The target was hemerythrin from Pseudomonadota, possibly a single domain of the protein.

Target sequence: MSDSQSSAIPEIDIRNLVPVQRHAKIFEMVGSLKPGGAFVFINDHDPKPLHYQLEAEHPKQFSWTYLESGPHAWKIRIGKPAQ

Starting antibody Fv, with heavy (H:) and light (L:) chains each numbered sequentially: VH: QVQLQESGPGLVAPSQSLSITCTVSGFSLTINDVNWVRQPPGKGLEWLGMIDYNGKTYYNSALKSRLSISKDNSKSQVFLKMNSLHTDDTARYYCARLGYGGMNYWGQGTTVTVSS VL: DIVLTQSPASLSASVGETVTITCRASGNINKFLAWYQQKQGKSPQLLVYYASRLADGVPSRFSGSGSGTQYSLKINSLQPDDFGSYYCQHLGKQTTFGGGTKLEIK

Predicted structure:
């Protein structure tokens, strides 16, 4: 089953978190993903360091999709492939 | 492999300034945040501050007036400066990379003794 | 600013025992809490982040739990290598450490 229904996917707004908390929250949610699962987060800038760290430490294990790319908000979907 | 190494003066007189350099390898300062932490002899850990990948700095509020953190991305170095030293500033000073909601890589630390 | 109170300050235990170390926050820290181990003469090492997630390479006999103001680190079946000091840390606008817990062999 493809994870294509964004309205059913958990969405978190991390804009009120300080930088160290954003990393902690996102990596906690990544570690909780089951195959086929996904979540969306909202940030106030392009979260390139999170993207880089996710790919560096878990290469090709998660998808990263920009749902919105500024200028006021960045929405990113992180997914774990089924199976 | 990720490495951090602190280099400092060893012995410093009271009222003078402390400068410590953290040299990093295996990761880029343009996408990683680095923290400074100290530990007085026989005591616990105390957070001093952080410089984020964009160069924004955050400081322990109790020490903010005496601290300055900066970096040189091209040299892979982070710098800590602390002014107006007291003997209570005697400690082992660490730099550490932020990751996984905590500091996942630490240098070995460098000991600074503040004594007349 | 958040103050973290660790207890106990020191603890003696034997190999094979199970111990629990606690960390109480002066206000709600929403699970933004990490645990570190520091062996004598060594740098701290991250054990747990976000209250309950084990860092890479940390044995499963370590576990963290808690929410709100009350957090704990549990070490099952202590090994000789587990003796040392343990620190909790709140990750926030002001990042603060607890006072530490020294775990000694009985």
């Amino acid at each position: 089953m493809s994870d294509s229904q964004s309205s059913a996917i958990p969405e978190i707004d991390i804009r009120n978190l300080v930088p160290v908390q954003r990393h902690a929250k996102i990596f906690e949610m990544v570690g909780s993903l089951k195959p086929g699962g996904a979540f969306v987060f909202i940030n106030d800038h392009d979260p390139k360091p999170l993207h880089y760290q996710l790919e560096a430490e878990h290469p090709k294990q998660f998808s990263w999709t920009y749902l919105e790319s500024g200028p006021h908000a960045w929405k990113i979907r992180i997914g774990k492939p089924a199976q | 492999q990720v490495q951090l190494q602190e280099s400092g003066p060893g012995l410093v007189a009271p009222s003078q300034s402390l400068s410590i350099t953290c040299t990093v390898s295996g990761f880029s300062l343009t996408i990683n945040d680095v923290n400074w932490v100290r530990q007085p002899p026989g005591k616990g850990l105390e957070w001093l501050g952080m410089i984020d990948y964009n160069g924004k700095t955050y400081y322990n509020s109790a020490l903010k007036s005496r601290l300055s953190i900066s970096k040189d991305n091209s040299k892979s170095q982070v710098f800590l400066k602390m002014n107006s030293l007291h003997t209570d500033d005697t400690a082992r000073y660490y730099c550490a990379r932020l990751g996984y909601g905590g500091m996942n890589y630490w240098g070995q630390g460098t000991t600074v003794t503040v004594s007349s | 600013d958040i103050v973290l109170t660790q207890s106990p300050a020191s603890l003696s235990a034997s190999v094979g025992e199970t111990v629990t170390i606690t960390c109480r926050a002066s206000g709600n820290i929403n699970k933004f809490l990490a645990w570190y181990q520091q062996k004598q003469g060594k740098s701290p090492q991250l054990l747990v982040y976000y209250a309950s997630r084990l860092a890479d390479g940390v044995p499963s006999r370590f576990s963290g739990s808690g929410s709100g103001t009350q957090y704990s680190l549990k070490i099952n079946s202590l090994q000789p290598d587990d003796f040392g000091s343990y620190y909790c840390q709140h990750l926030g606008k002001q990042t603060t450490f607890g006072g530490g817990t020294k775990l000694e062999i009985k």

All structures and binding changes described here came from computer prediction, and none was measured in the lab.

The first mutant was H:Gly101Ser, in CDR-H3, where the glycine grazed Val20, His23 and Ala24 on a target helix. It was a poorer predicted binder than the starting design, which remained the template. The serine found no lasting contact, and neighboring H:Tyr100 lost its hydrogen bond to the target's Glu57. So close to the helix, there may have been little room for even a small side chain.

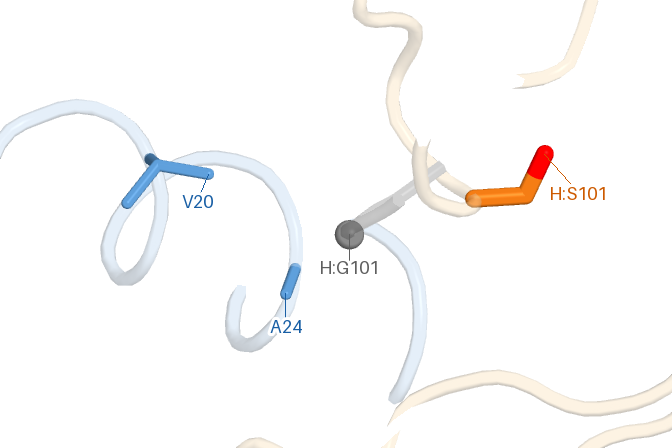
H:Gly101Ser beside the target's Val20 and Ala24, with the old residue in gray, the new one in orange and target residues in blue. Only one of the repeated predictions is pictured each time, with dashes for its possible hydrogen bonds; some don't hold up in repeat predictions, and the text doesn't count them.

H:Leu98Met/L:Tyr49Phe changed a CDR-H3 leucine that rested on the target's Val20 and a framework tyrosine that lay against its Phe27. The pair was predicted to be tolerated, with no gain, and the template stayed as it was. The methionine still met Val20, while the phenylalanine kept Phe27 and also reached Glu28. Both changes preserved nonpolar bulk, which may have been all these spots required.

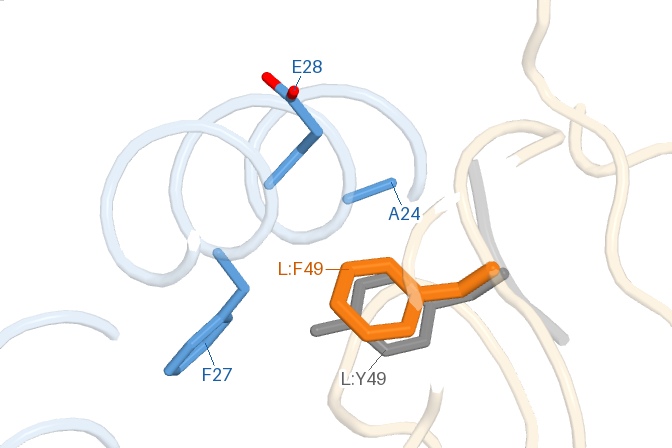
L:Tyr49Phe with the target's Ala24, Phe27 and Glu28.

H:Tyr100Ala/L:Phe32Met/L:Leu91His altered three CDRs at once. H:Tyr100 had leaned on the target's Phe27 and Glu57 and hydrogen-bonded to Glu57 and His58. L:Phe32 had covered Leu17, Gln21, Ala24 and Lys25, while L:Leu91 had touched Val20 and made a backbone hydrogen bond to Gln21. Predicted affinity decreased sharply, and the mutant was dropped. No reliable binding arrangement emerged, so there were no new contacts to inspect. Removing two aromatic rings and making a leucine polar probably cost too much packing, but the blame could not be divided.

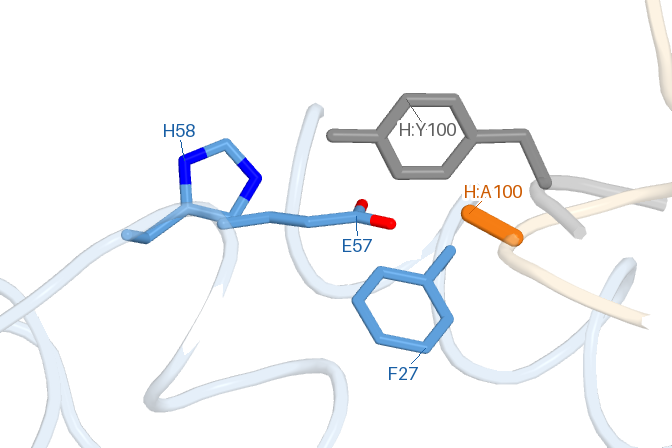
H:Tyr100Ala with the target's Phe27, Glu57 and His58.

L:Thr95Ser trimmed a CDR-L3 residue that had no regular contact with the target. Predicted affinity was essentially unchanged, and the template was kept. The serine made no contact either. The hydrogen bond from H:Tyr100 to Glu57 disappeared here too, suggesting that its loss alone did not explain the H:Gly101Ser result.

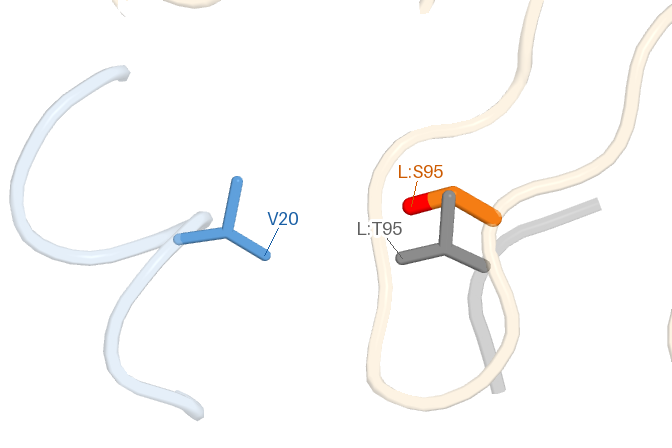
L:Thr95Ser and the target's Val20.

L:Phe32Ser returned to the CDR-L1 ring that spanned Leu17, Gln21, Ala24 and Lys25 of the target. This single change was predicted to be severely damaging and was discarded. Once again the antibody could not be placed with any confidence. A serine is probably too small and polar to cover the surface where the target's loop runs into its helix. The result also showed that changing this position alone could produce a loss like that of the triple mutant.

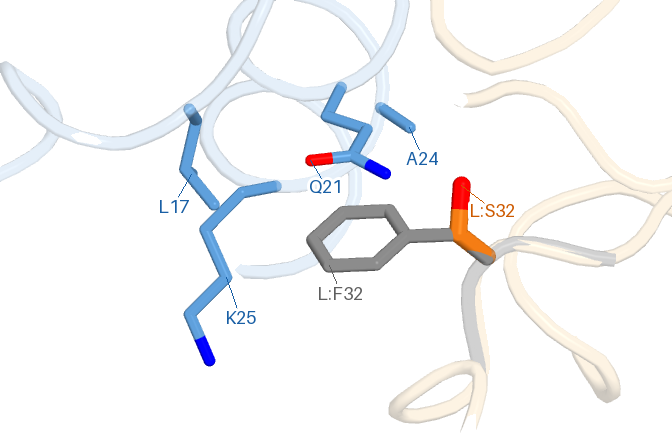
L:Phe32Ser laid onto the template's pose, with the target's Leu17, Gln21, Ala24 and Lys25.

H:Ile31Tyr/H:Asp33Phe put two aromatic residues into CDR-H1. The isoleucine had sat against the target's Pro49 and Tyr52, and the aspartate had made no consistent contact. This mutant was a better predicted binder and became the template. H:Tyr31 kept both partners and added Lys48, while H:Phe33 settled onto Pro19 and Val20. Elsewhere, L:Lys93 picked up Val18, and H:Tyr53 lost a hydrogen bond to His45. Flat rings suit proline and valine surfaces, so extra nonpolar burial was a likely reason for the gain, although neither change was tested separately.

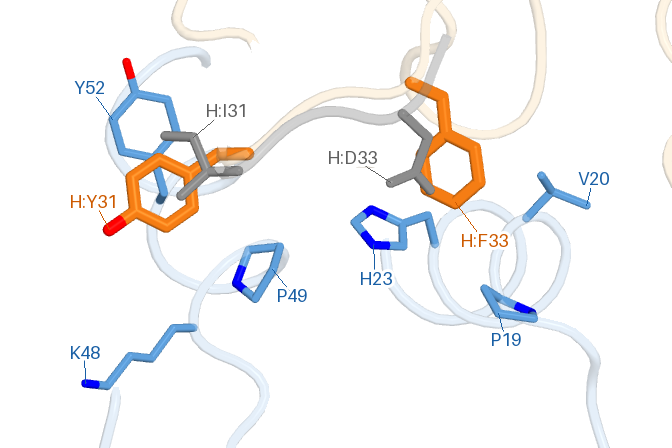
H:Ile31Tyr/H:Asp33Phe with the target's Pro19, Val20, His23, Lys48, Pro49 and Tyr52.

Between those two rings, H:Asn32Tyr replaced an asparagine that hydrogen-bonded to the target's Gln53. Predicted affinity increased, and the change joined the template. The tyrosine lay against both Tyr52 and Gln53, and H:Tyr53 in CDR-H2 gained packing and a hydrogen bond with the target's His23. Broad contact along the helix was apparently worth more than the asparagine's polar link, which would have had to compete with water.

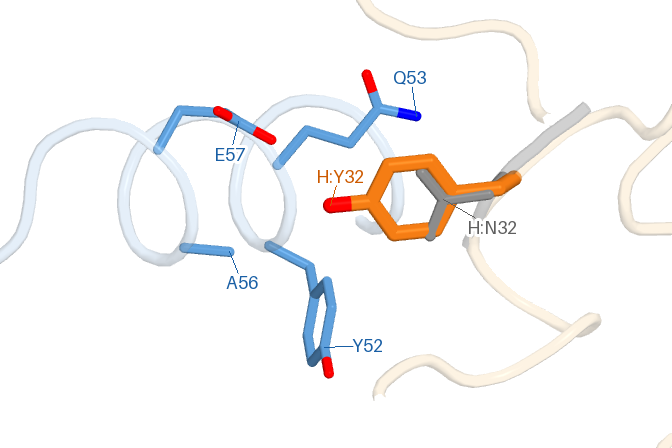
H:Asn32Tyr with the target's Tyr52, Gln53, Ala56 and Glu57.

H:Tyr32Asn/L:Arg53Lys took that ring off Tyr52 and Gln53 again and swapped a CDR-L2 arginine. The arginine had pressed against the target's Glu28 and Gly31, with hydrogen bonds to Ser32 and the Gly31 backbone. The combination was disfavored by the calculation and was not kept. The asparagine only brushed Gln53, while the lysine lost Gly31, retained the Ser32 bond and formed a salt bridge with Glu28. Undoing the previous gain could have been enough to explain the decline, so the lysine's own effect remained unclear.

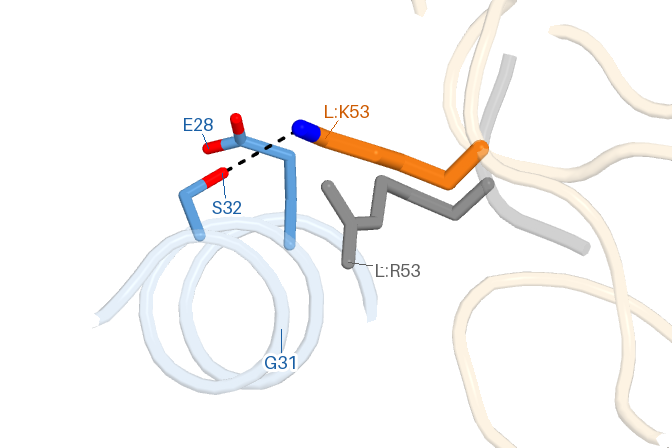
L:Arg53Lys with the target's Glu28, Gly31 and Ser32.

H:Leu98Ile moved the branch point of the CDR-H3 side chain that touched Val20. Predicted affinity held about level, leaving the template unchanged. The isoleucine still sat on Val20, though H:Tyr53 lost its contacts with His23. Taken with the earlier methionine, this suggested that the position accepted nonpolar side chains of various shapes.

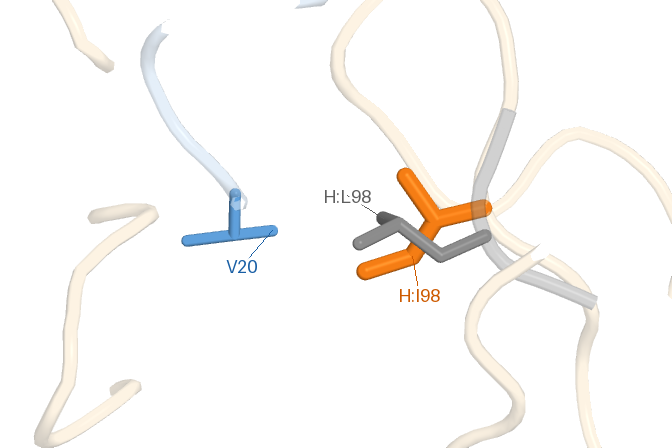
H:Leu98Ile and the target's Val20.

L:Leu33Ile/L:Tyr50Lys changed a CDR-L1 leucine that did not engage the target and a CDR-L2 tyrosine that lay along Lys25 and Glu28, hydrogen-bonding to Lys25. The calculation neither favored nor disfavored the pair, and it was set aside. The isoleucine stayed out of contact. The new lysine stretched across Ala24, Lys25 and Glu28 and formed a salt bridge with Glu28, but it also brought a positive charge close to Lys25. Attraction and repulsion may have roughly canceled.

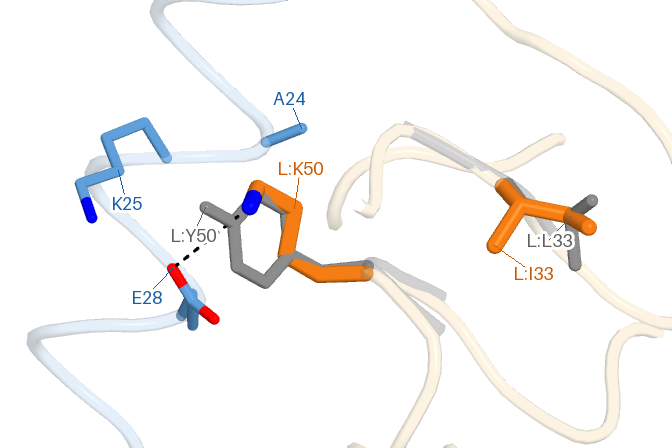
L:Leu33Ile/L:Tyr50Lys with the target's Ala24, Lys25 and Glu28.

L:Gly92Ser added a side chain where CDR-L3 skimmed the target's Val18, Val20 and Gln21. It was predicted to be tolerated but brought no benefit, so the template kept its glycine. The serine touched the same residues just as lightly. Unlike H:Gly101, this glycine seemed to have room to spare.

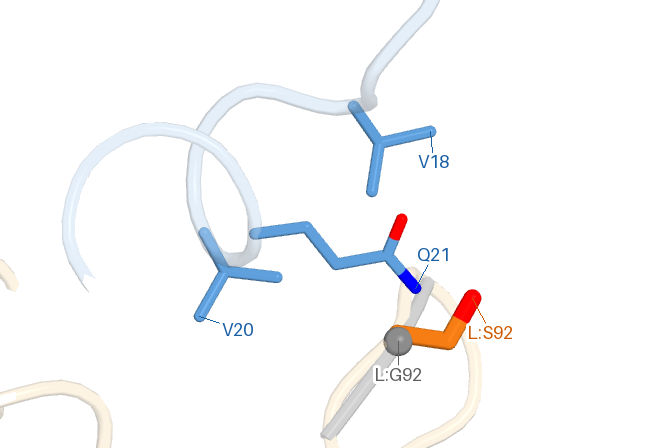
L:Gly92Ser with the target's Val18, Val20 and Gln21.

H:Tyr100Asn/L:Gly92Ser combined that marginal CDR-L3 change with replacement of the CDR-H3 tyrosine, which in this template rested on Phe27 and Glu57. Predicted affinity was about the same, and neither change was adopted. The asparagine still reached Phe27 and hydrogen-bonded to Glu57, while the serine remained at the fringe. H:Tyr32 gained a hydrogen bond to Glu57 and L:Tyr49 one to the Phe27 backbone, though H:Met50 lost Val20. The new polar links may have made up for the missing ring.

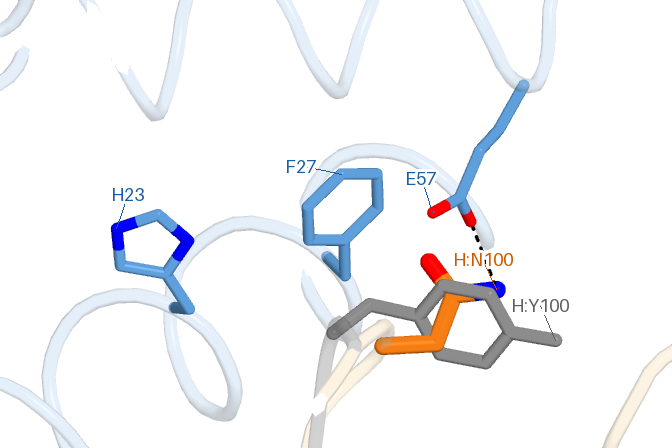
H:Tyr100Asn with the target's His23, Phe27 and Glu57.

H:Phe33Arg/H:Arg97Lys/H:Tyr100Phe changed the ring on Pro19 and Val20, the CDR-H3 arginine that formed a salt bridge with Glu57, and the tyrosine on Phe27 and Glu57. Together they were predicted to be tolerated, and the template was left alone. H:Arg33 kept Val20 but lost Pro19, H:Lys97 preserved the salt bridge, and H:Phe100 packed as the tyrosine had. Each replacement retained much of its predecessor's role, with arginine's long carbon chain perhaps standing in for part of the ring.

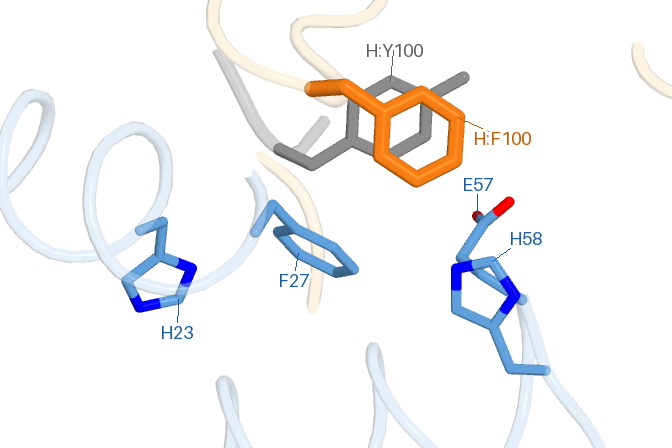
H:Tyr100Phe with the target's His23, Phe27, Glu57 and His58.

H:Leu98Ile/L:Tyr50Lys/L:Ala55Leu revisited the leucine on Val20 and the tyrosine along Lys25 and Glu28, and enlarged a CDR-L2 alanine that made no sustained target contact. Predicted affinity was higher, and all three changes entered the template. The isoleucine now only grazed Val20, the lysine again paired with Glu28 while lying near Lys25, and L:Leu55 did not engage the target. H:Tyr100 regained a hydrogen bond to His58, and L:Asp56 no longer sat near the like-charged Glu57. Similar shifts had appeared in mutants that did not improve, so the contacts did not explain the gain. L:Ala55Leu was the only new ingredient, but it was never tested alone, and the combination may have mattered.

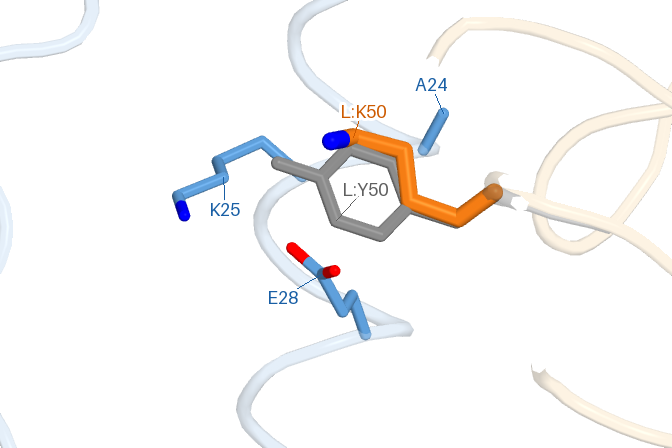
L:Tyr50Lys with the target's Ala24, Lys25 and Glu28.

H:Arg97His replaced the CDR-H3 arginine that paired with the target's Glu57. Predicted affinity was lower, so the arginine stayed. The histidine made no stable contact, and H:Tyr100 lost its bond to His58, although H:Ile98 moved back onto Val20. Histidine is shorter and mostly uncharged at neutral pH. Since lysine had kept the salt bridge in a tolerated mutant, the position probably needed both reach and positive charge.

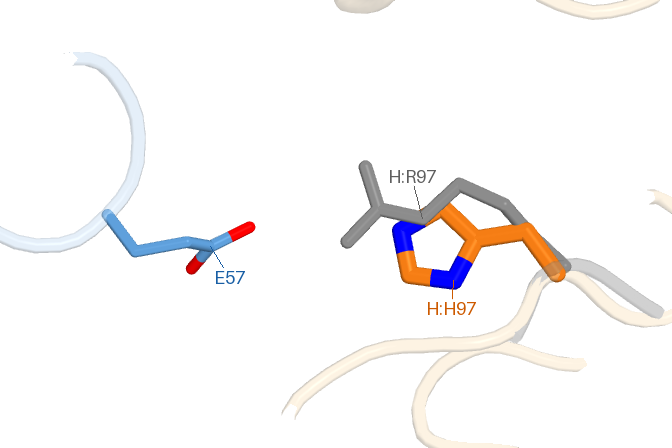
H:Arg97His and the target's Glu57.

The best design overall carried H:Ile31Tyr/H:Asn32Tyr/H:Asp33Phe/H:Leu98Ile/L:Tyr50Lys/L:Ala55Leu. It was a far better predicted binder than the starting antibody, with a confidently modeled interface.

Its sequence: VH: QVQLQESGPGLVAPSQSLSITCTVSGFSLTYYFVNWVRQPPGKGLEWLGMIDYNGKTYYNSALKSRLSISKDNSKSQVFLKMNSLHTDDTARYYCARIGYGGMNYWGQGTTVTVSS VL: DIVLTQSPASLSASVGETVTITCRASGNINKFLAWYQQKQGKSPQLLVYKASRLLDGVPSRFSGSGSGTQYSLKINSLQPDDFGSYYCQHLGKQTTFGGGTKLEIK

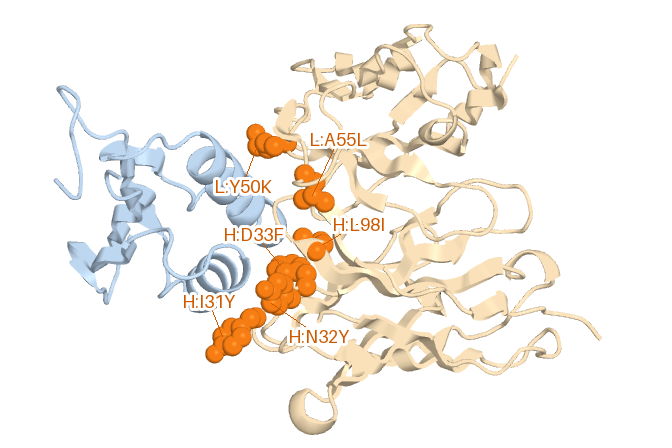
The whole final complex, with the target in pale blue, the antibody in pale orange and side chains that differed from the start as orange spheres.

For this target, the predictions favored broad aromatic coverage of a mostly helical surface. That meant phenylalanine at L:32 over Leu17, Gln21 and Ala24, and tyrosine at H:32 against Tyr52 and Gln53. Rings at H:31 and H:33, covering Pro49, Tyr52, Pro19 and Val20, were favored as a pair. The target's acidic residues were met by long, positive side chains: arginine or lysine at H:97 for Glu57, and, with less evidence of individual benefit, L:Lys50 and L:Arg53 around Glu28. L:Leu91 and H:Met50 added nonpolar contact with Val20.

There was latitude at H:98, which accepted leucine, isoleucine or methionine, and at H:100, where tyrosine, phenylalanine and asparagine all reached Phe27 and Glu57. Small changes at L:92 and L:95 made little predicted difference. The calculations argued against serine in place of H:Gly101, against histidine at H:97 and, most strongly, against trading the L:32 ring for a small polar side chain.